The target was a bacterial mRNA interferase of the RelE/StbE family, the toxin of a type II toxin-antitoxin system.

Target sequence: MVETPRFRRMFRKHVRRDPALRVRIEQTLHLMSEDAFAPSLATHKLSGDLFGLLACSCGYDCRIISTIEVDDVAQQEVVLLLSIGTHEEVY

The site combined a loop with neighboring strands and a stretch of helix, and the binder was an antibody Fv.

Starting design: VH: QVQLVQSGAEVKKPGASVKVSCKASGYDLTKYSMHWVRQAPGQGLEWMGYIISSLELAKYNEKFKGKATMTSDTSASTAYMELSSLRSDDTAVYYCARLHGDTVSFDYWGQGTTVTVSS VL: DIVMTQSPSTLSASVGDRVTITCKASQSISKHLAWYQQKPGKAPKLLISDASSLLSGVPSRFSGSGSGTEFTLTISSLQPDDFATYFCQQGYQLPLTFGQGTKLEIK

The predicted pose of the binder on its target:
């Protein structure tokens, strides 16, 4: 998995407001690194202004926005982490 | 009333670059992804990719990776597409189009920008 | 990539005719299919989204149907303004792809 600067900023902001979420988010990221489509993630395609991207759950009002890119050199899919936060913050 | 107004026609030599602009009015550019579609003379429509202005994220049709660069300036309500290392087969009309993301259809189109590449 | 194949490539018809254009997808796209009209020198205009939803301001003589892999655009009584090229487009997955077009000509 690859983190964008936006994801890192939003992660710090979100955890600063609710430190109890840090463990849950880190567990979610670990699960995503093993299987981005594991059932407990509830990974789904986005519609609307974020069409083409994916969302998964990191808690009650916690969403991670991601996309899958192909690394041309390795010919491997990479999960790119784009944003994290509440429904209102990411949608 | 939504409107997409593109920059004017360009005549370029092989090896040059061109940057096409698409100014959006009547809506918030950050609420709809902006797509680029090309049409070579006498040919059909070919999707090139898009930009999500709110994330500063472009995604490309693999065919145009390395050829096209899509950007936006949300303060100017304008999307851009730059084509590099132009060849004669890049001669086409280039459209910007707004995606209605729920139906995945292009509800508003720019008037098109003709790019002609000739020696 | 999902290949969209239109038939016929060219259609000759007279004013008042009922016209049907078919679009086939190389795999199921559910109902994620749009139809566009394009006149020479103009941008495409969206007519139908989600296979059958007619856009506001589009004449009711236009209709769309289908799901899965086969879709149709029907013009119930052809008018002079309808002579144009028609494209289908799948919105199911990236890259978005268009059919090759159907040119509707006056007989």
């Amino acid at each position: 998995m690859v983190e964008t600067p936006r994801f890192r900023r939003m992660f710090r902001k979100h955890v600063r407001r609710d430190p109890a979420l840090r463990v849950r988010i880190e567990q979610t990221l670990h699960l995503m690194s093993e299987d981005a489509f594991a059932p407990s993630l509830a990974t789904h395609k986005l519609s609307g202004d974020l069409f083409g991207l994916l969302a998964c759950s990191c808690g009650y009002d916690c969403r991670i926005i991601s996309t899958i890119e192909v690394d041309d050199v390795a010919q491997q899919e990479v999960v790119l982490l784009l944003s994290i936060g509440t429904h209102e913050e990411v949608y | 009333q939504v409107q997409l107004v593109q920059s004017g026609a360009e005549v370029k030599k092989p090896g040059a670059s061109v940057k096409v602009s698409c100014k959006a009015s009547g809506y918030d550019l950050t609420k709809y992804s902006m797509h680029w579609v090309r049409q070579a003379p006498g040919q059909g429509l070919e999707w090139m990719g898009y930009i999500i202005s709110s994330l500063e994220l472009a995604k490309y049709n693999e065919k145009f990776k390395g050829k096209a660069t899509m950007t936006s300036d949300t303060s100017a309500s304008t999307a851009y597409m730059e084509l590099s290392s132009l060849r004669s087969d890049d001669t086409a009309v280039y459209y910007c189009a707004r995606l209605h993301g729920d139906t995945v259809s292009f509800d508003y189109w720019g008037q098109g920008t003709t790019v002609t590449v000739s020696s | 990539d999902i290949v969209m194949t239109q038939s016929p490539s060219t259609l000759s018809a007279s004013v008042g005719d009922r016209v049907t254009i078919t679009c086939k997808a190389s795999q199921s796209i559910s109902k994620h299919l749009a139809w566009y009209q394009q006149k020479p020198g103009k941008a495409p205009k969206l007519l139908i989204s989600d296979a059958s939803s007619l856009l506001s301001g589009v004449p009711s003589r236009f209709s769309g149907s289908g799901s899965g892999t086969e879709f149709t655009l029907t013009i119930s009584s052809l008018q002079p303004d309808d002579f144009a090229t028609y494209f289908c487009q799948q919105g199911y997955q990236l890259p978005l792809t268009f059919g090759q077009g159907t040119k509707l000509e006056i007989k």

Binder residues carry H: or L: for the heavy or light chain, and target residues have no prefix. Numbering is sequential along each chain and follows no antibody scheme. Every structure and effect here was computed rather than measured, with effects judged from predicted interfaces.

At the start, the target's loop from G48 to L53 presented F51 to H:L99, H:V104, L:L94 and L:L96, while H:Y50 hydrogen-bonded to the F51 backbone. On the strands, H:K59 reached T67 and E69. Each step was compared with the working design, the best one up to that point.

The first step was H:D102E, in CDR-H3, where the aspartate hydrogen-bonded to S47 and the backbone of G48. The predicted effect on binding was neutral, and the edit was not kept. The longer glutamate only grazed G48, which suggests that those hydrogen bonds added little or that keeping the charge was enough.

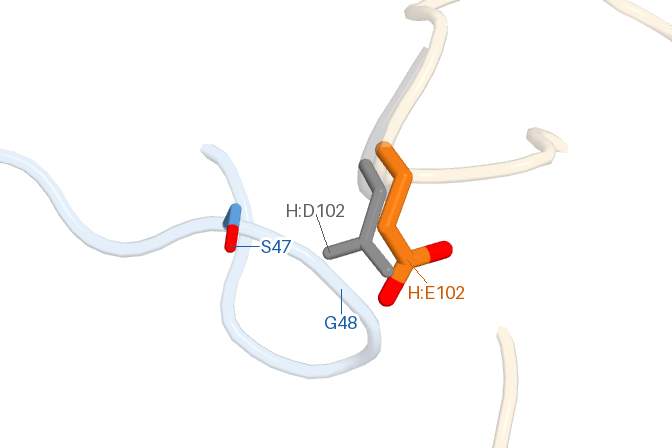
H:D102E beside S47 and G48, with the old side chain in gray, the new one in orange and the target's residues in blue. Dashes in these pictures mark polar contacts in a single prediction; some don't hold up in repeat predictions, and the text doesn't count them.

Next, H:L99D + L:L94F replaced two leucines that rested against F51. With these edits introduced, we saw much looser predicted binding, and both leucines stayed. The variant could not be placed reliably on the target. A charge beside an aromatic ring and extra bulk in its pocket could each have been costly.

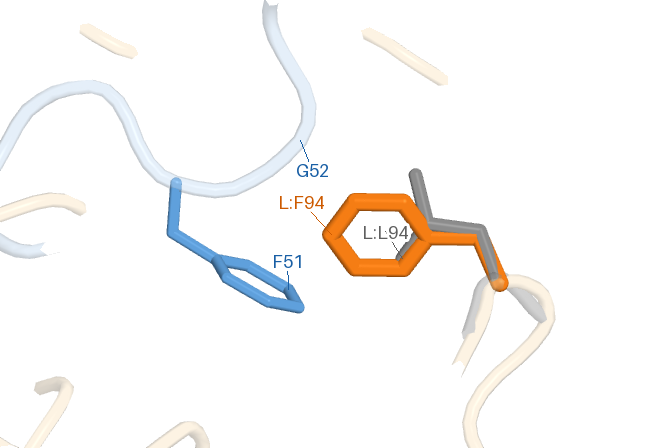
L:L94F near F51 and G52, with the variant laid onto the earlier design's pose.

H:K31N + H:G101H changed a CDR-H1 lysine that brushed D49 and a CDR-H3 glycine whose backbone hydrogen-bonded to that of G48. This variant's computed affinity sank below the working design's, so it was set aside. Its binding geometry was uncertain, though a histidine may have crowded the close approach between the backbones.

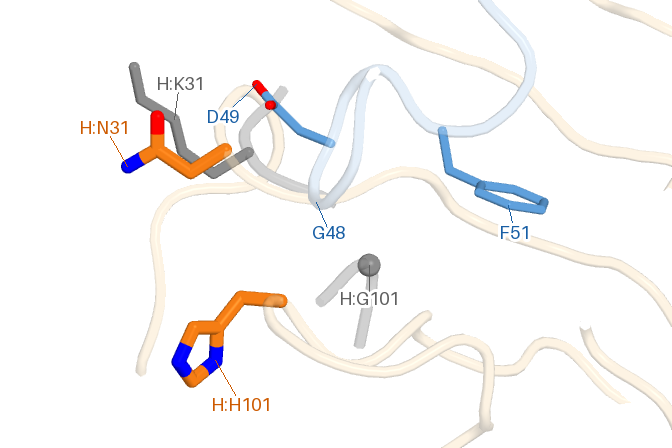
H:G101H and H:K31N with the target's G48, D49 and F51.

H:G101M + H:V104Y altered the same glycine along with a valine that lay against F51. Against the target, this form was predicted to perform worse than the working design and was dropped. No dependable pose emerged. Both edits added bulk to CDR-H3, perhaps more than the target's loop could accommodate.

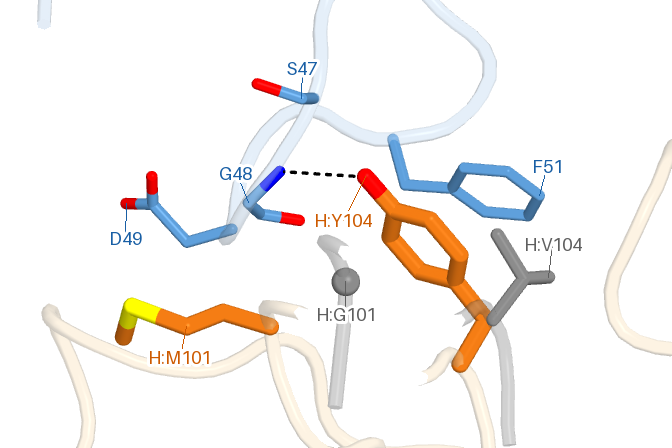
H:G101M and H:V104Y beside S47, G48, D49 and F51.

In H:I52R + H:D102Y, the original CDR-H2 isoleucine nestled against L50 and L53, and the aspartate bonded to S47 and G48. Modelled binding afterward was far weaker, and neither edit was retained. The new contacts were unclear, but arginine is a poor chemical match for leucines, and losing the aspartate may also have mattered.

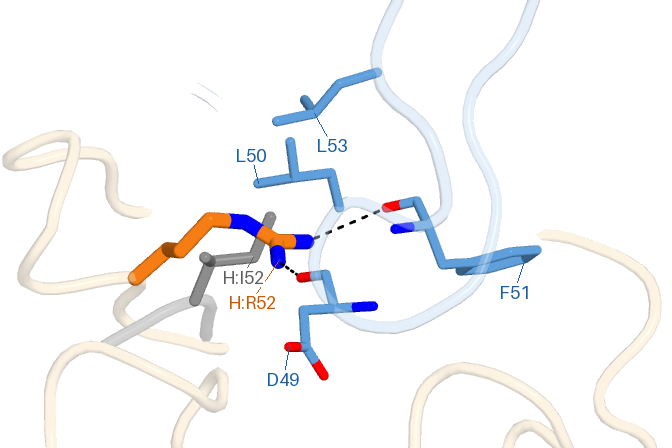
H:I52R with D49, L50, F51 and L53 of the target.

H:K31Q + H:S33R replaced two CDR-H1 residues in light contact with D49. The predicted effect was a large reduction in binding, so the working design stood. Arginine might seem a natural partner for D49, but no reliable pose supported that pairing. Possibly it needed more room than serine had occupied.

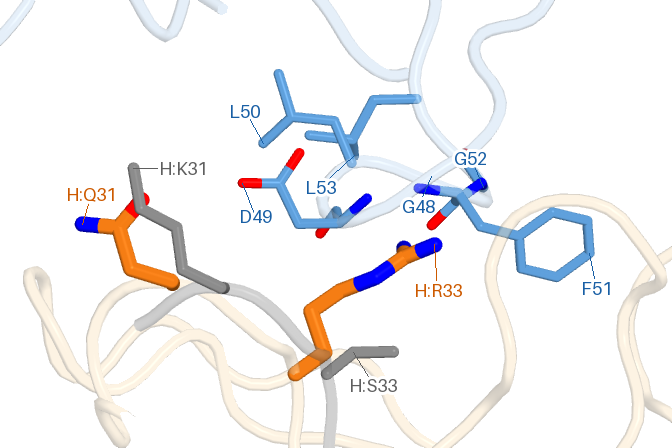
H:S33R and H:K31Q along the target's G48 to L53 loop, with the variant overlaid on the earlier design's pose.

H:L29I + H:S54F involved a CDR-H1 leucine with no consistent target contact and a CDR-H2 serine that skimmed R6. Introducing them gave looser predicted binding, and they were discarded. The variant's placement was doubtful, leaving either a bulky ring near R6 or altered packing within CDR-H1 as a possible cause.

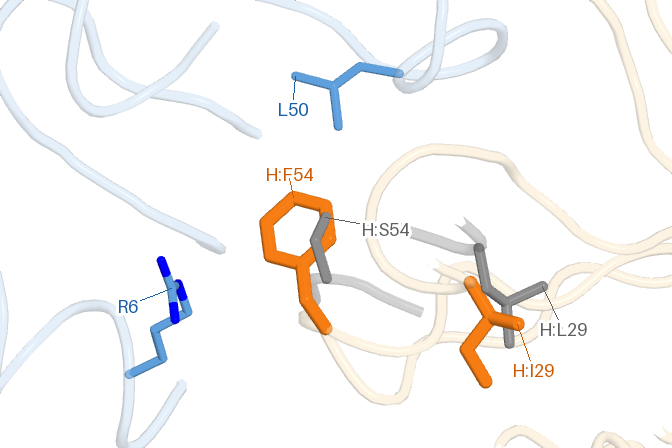
H:S54F and H:L29I with the target's R6 and L50.

Then came H:Y32H + H:L57A. The CDR-H1 tyrosine just reached D49, while the CDR-H2 leucine leaned on L53 and L82. The variant's predicted affinity rose, and it became the working design.

The new residues themselves made only faint contact, histidine with D49 and alanine with L82. Elsewhere, salt bridges formed from H:E56 to R9 and from the framework's H:K65 to E69, and L:L94 settled against G52. Meanwhile H:L55 lost its packing with R6, H:L99 lost its packing with F51, and H:G101 lost its hydrogen bond to G48. The gain may have come from a shift of the whole interface, and neither edit can be credited alone.

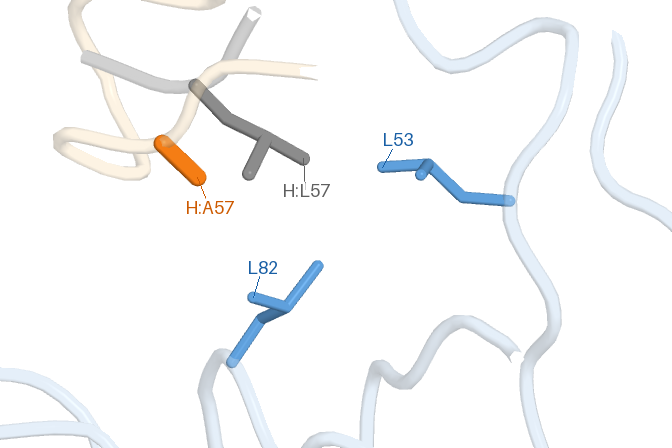
H:L57A beside the target's L53 and L82.

H:E56D + H:G101L changed the glutamate now paired with R9 and the glycine now grazing G48 and D49. This form performed worse than the working design in the prediction and was not kept. The salt bridge disappeared and the leucine merely brushed G48, although H:L55 regained its contact with R6. Aspartate was probably too short to reach R9, and replacing the glycine may have added to the cost.

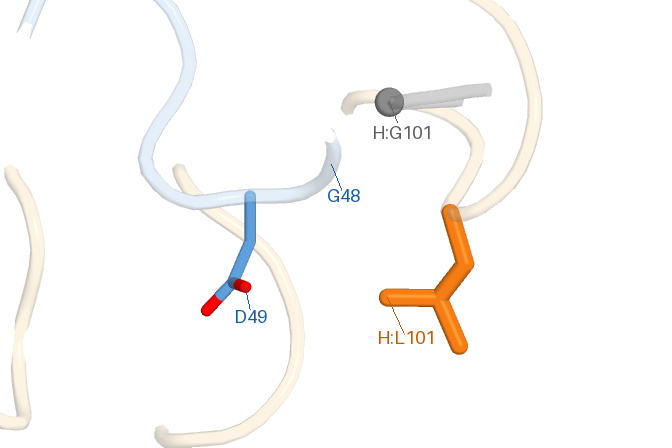
H:G101L next to G48 and D49 of the target.

H:D102L replaced the CDR-H3 aspartate, which by now only skimmed G48. Predicted binding after the edit was far weaker, so aspartate stayed. Leucine skimmed G48 too, and the contacts do not explain the drop. Since glutamate had been tolerated earlier, this position may favor a negative charge, or at least a polar group.

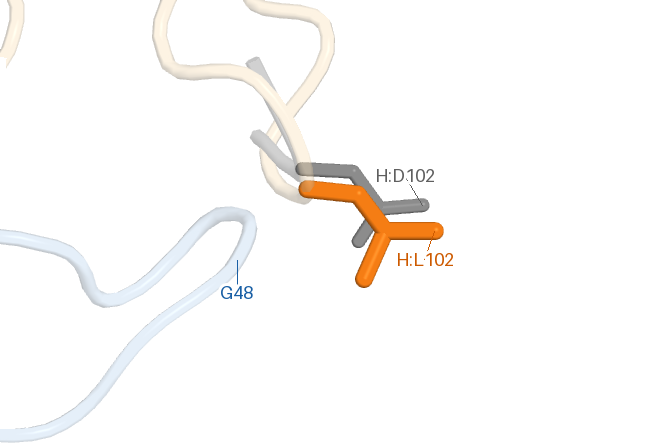
H:D102L beside the target's G48.

Further along CDR-H3, H:D107G removed a side chain that had no lasting contact with the target. The computed effect on binding was an improvement, and the edit was carried forward. Glycine did not engage the target either, but H:H32 now packed against D49 and hydrogen-bonded to it, and the backbone of H:S33 bonded to it as well. The effect was probably indirect, perhaps through a change in CDR-H3 that let CDR-H1 sit closer.

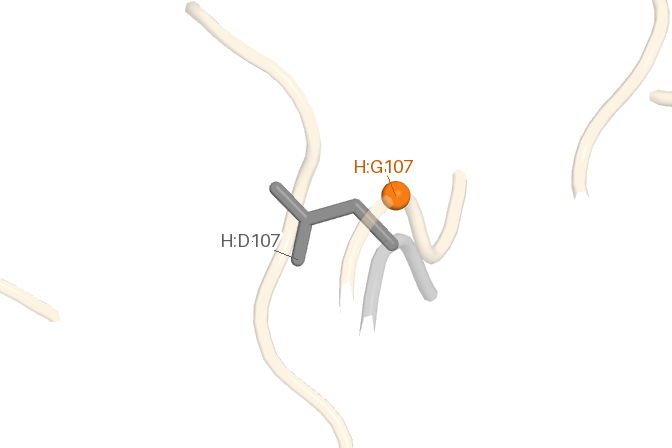
H:D107G, with no target residue near enough to be drawn.

L:Y92M swapped a CDR-L3 tyrosine at the fringe of F51. With methionine introduced, predicted binding held steady, and the tyrosine was left in place. Methionine made the same marginal contact, suggesting that the aromatic ring contributed little here.

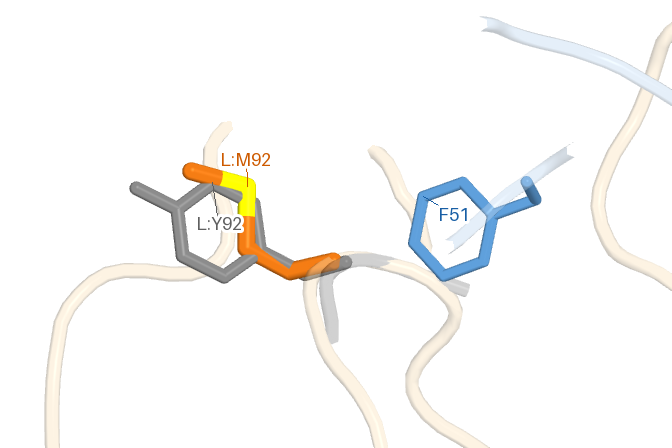
L:Y92M near the target's F51.

H:S54D + L:Y92L changed that tyrosine again, together with a serine whose backbone by then hydrogen-bonded to R6. The variant's expected affinity fell far below the working design's, and it was rejected. There was no trustworthy pose to inspect. The tolerance for methionine at L:92 casts suspicion on the aspartate, despite the nearby arginine, but leucine was never tested alone.

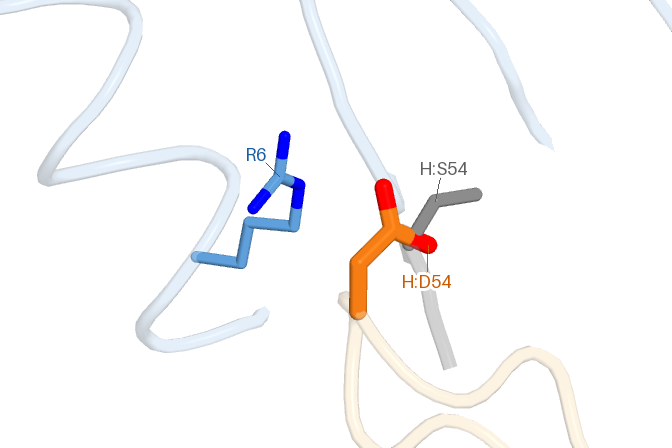
H:S54D near R6, with the variant placed on the earlier design's pose.

H:V104Y then appeared by itself, replacing the valine against F51. Against the target, this form was predicted to perform far worse, so valine remained. Yet the tyrosine packed against S47, G48 and F51 and hydrogen-bonded to the G48 backbone. These added contacts do not account for the loss, though fitting in so large a ring may have strained the surrounding loops.

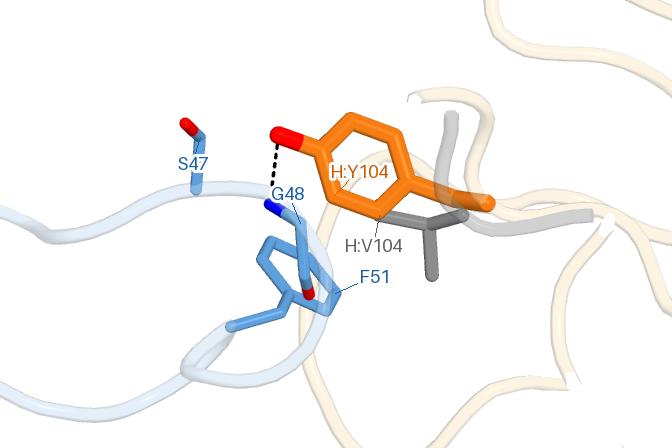
H:V104Y among the target's S47, G48 and F51.

L:L96V shortened a CDR-L3 leucine that also pressed against F51. Computed binding afterward was about the same, and the edit was not adopted. Valine scarcely reached the ring, which suggests that the other residues around F51 were enough to hold it.

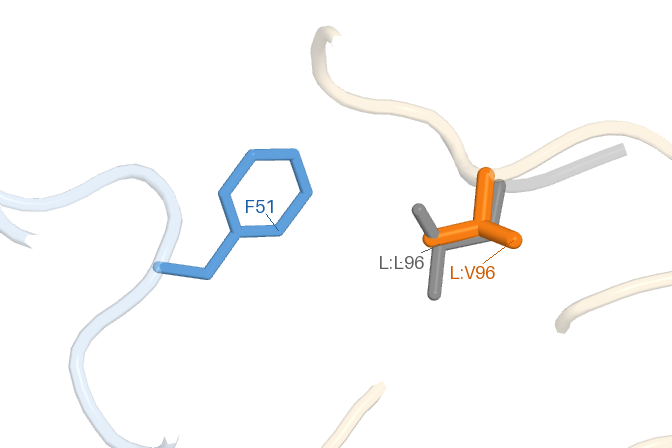
L:L96V beside F51 of the target.

H:K31E + H:A57F replaced two residues with only glancing contacts, the lysine with D49 and the alanine with L82. Judged against the working design, the predicted effect was an improvement, and both edits were kept. Glutamate still only brushed D49, whereas phenylalanine spread across L53, T67, L80 and L82. H:E56 gave up some packing against R6. Covering that largely hydrophobic patch is the likelier source of the gain, though it was not isolated. Size alone seems insufficient, since leucine had earlier given way to alanine in an improved variant.

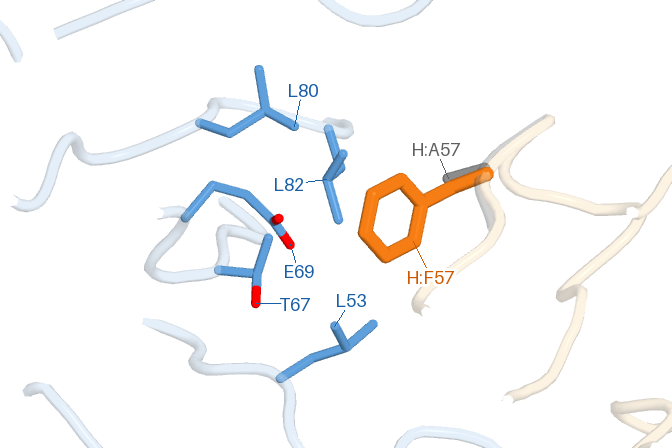
H:A57F with the target's L53, T67, E69, L80 and L82.

H:H32S + H:E56G changed the histidine that held D49 and the glutamate bridged to R9. Introducing the pair loosened predicted binding, and the working design was unchanged. Serine made only slight contact with D49, and glycine had no stable partner. Losing either polar interaction, or both, could explain the decline.

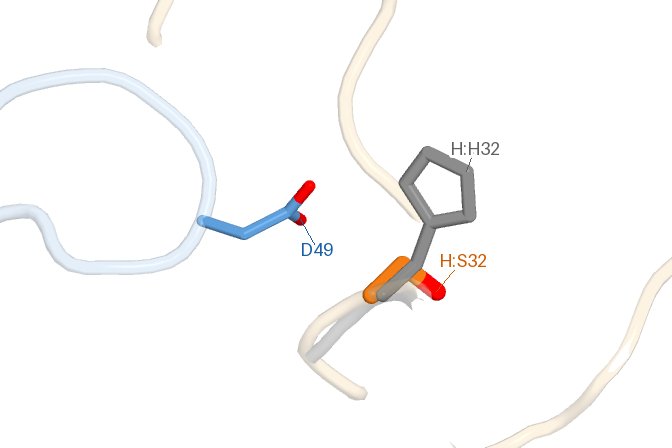
H:H32S next to the target's D49.

The best design overall was therefore the one from step 16. It differed from the start by H:K31E + H:Y32H + H:L57F + H:D107G, ranked far above it in predicted binding, and had a confidently modelled interface.

Final design: VH: QVQLVQSGAEVKKPGASVKVSCKASGYDLTEHSMHWVRQAPGQGLEWMGYIISSLEFAKYNEKFKGKATMTSDTSASTAYMELSSLRSDDTAVYYCARLHGDTVSFGYWGQGTTVTVSS VL: DIVMTQSPSTLSASVGDRVTITCKASQSISKHLAWYQQKPGKAPKLLISDASSLLSGVPSRFSGSGSGTEFTLTISSLQPDDFATYFCQQGYQLPLTFGQGTKLEIK

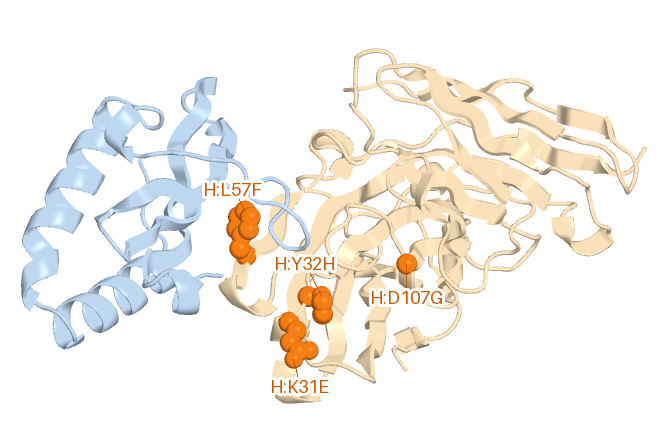
The whole final complex, with the target in pale blue, the binder in pale orange and the side chains that differ from the start as orange spheres.

Taken together, the predictions favored a binder that surrounded the target's F51 with modest aliphatic side chains at H:104, L:94 and, less strictly, L:96, while H:Y50 bonded to its backbone. Beside them, H:L99 lay against G48, H:I52 covered L50 and L53, and an aromatic ring at H:57 reached the patch around L80 and L82. Polar partners framed this center: histidine at H:32 and a small serine at H:33 for D49, the H:S54 backbone for R6, a full-length glutamate at H:56 for R9, and lysines at H:59 and H:65 for E69. The predictions also favored an acidic residue at H:102 and glycine at H:107, despite little or no direct contact.

The clearest things to avoid, because each was tested alone, were tyrosine at H:104 and leucine at H:102. Paired edits argued more tentatively against charges at H:52 or H:99, bulk at H:33 or H:101, replacing the serine at H:54, and shortening H:E56.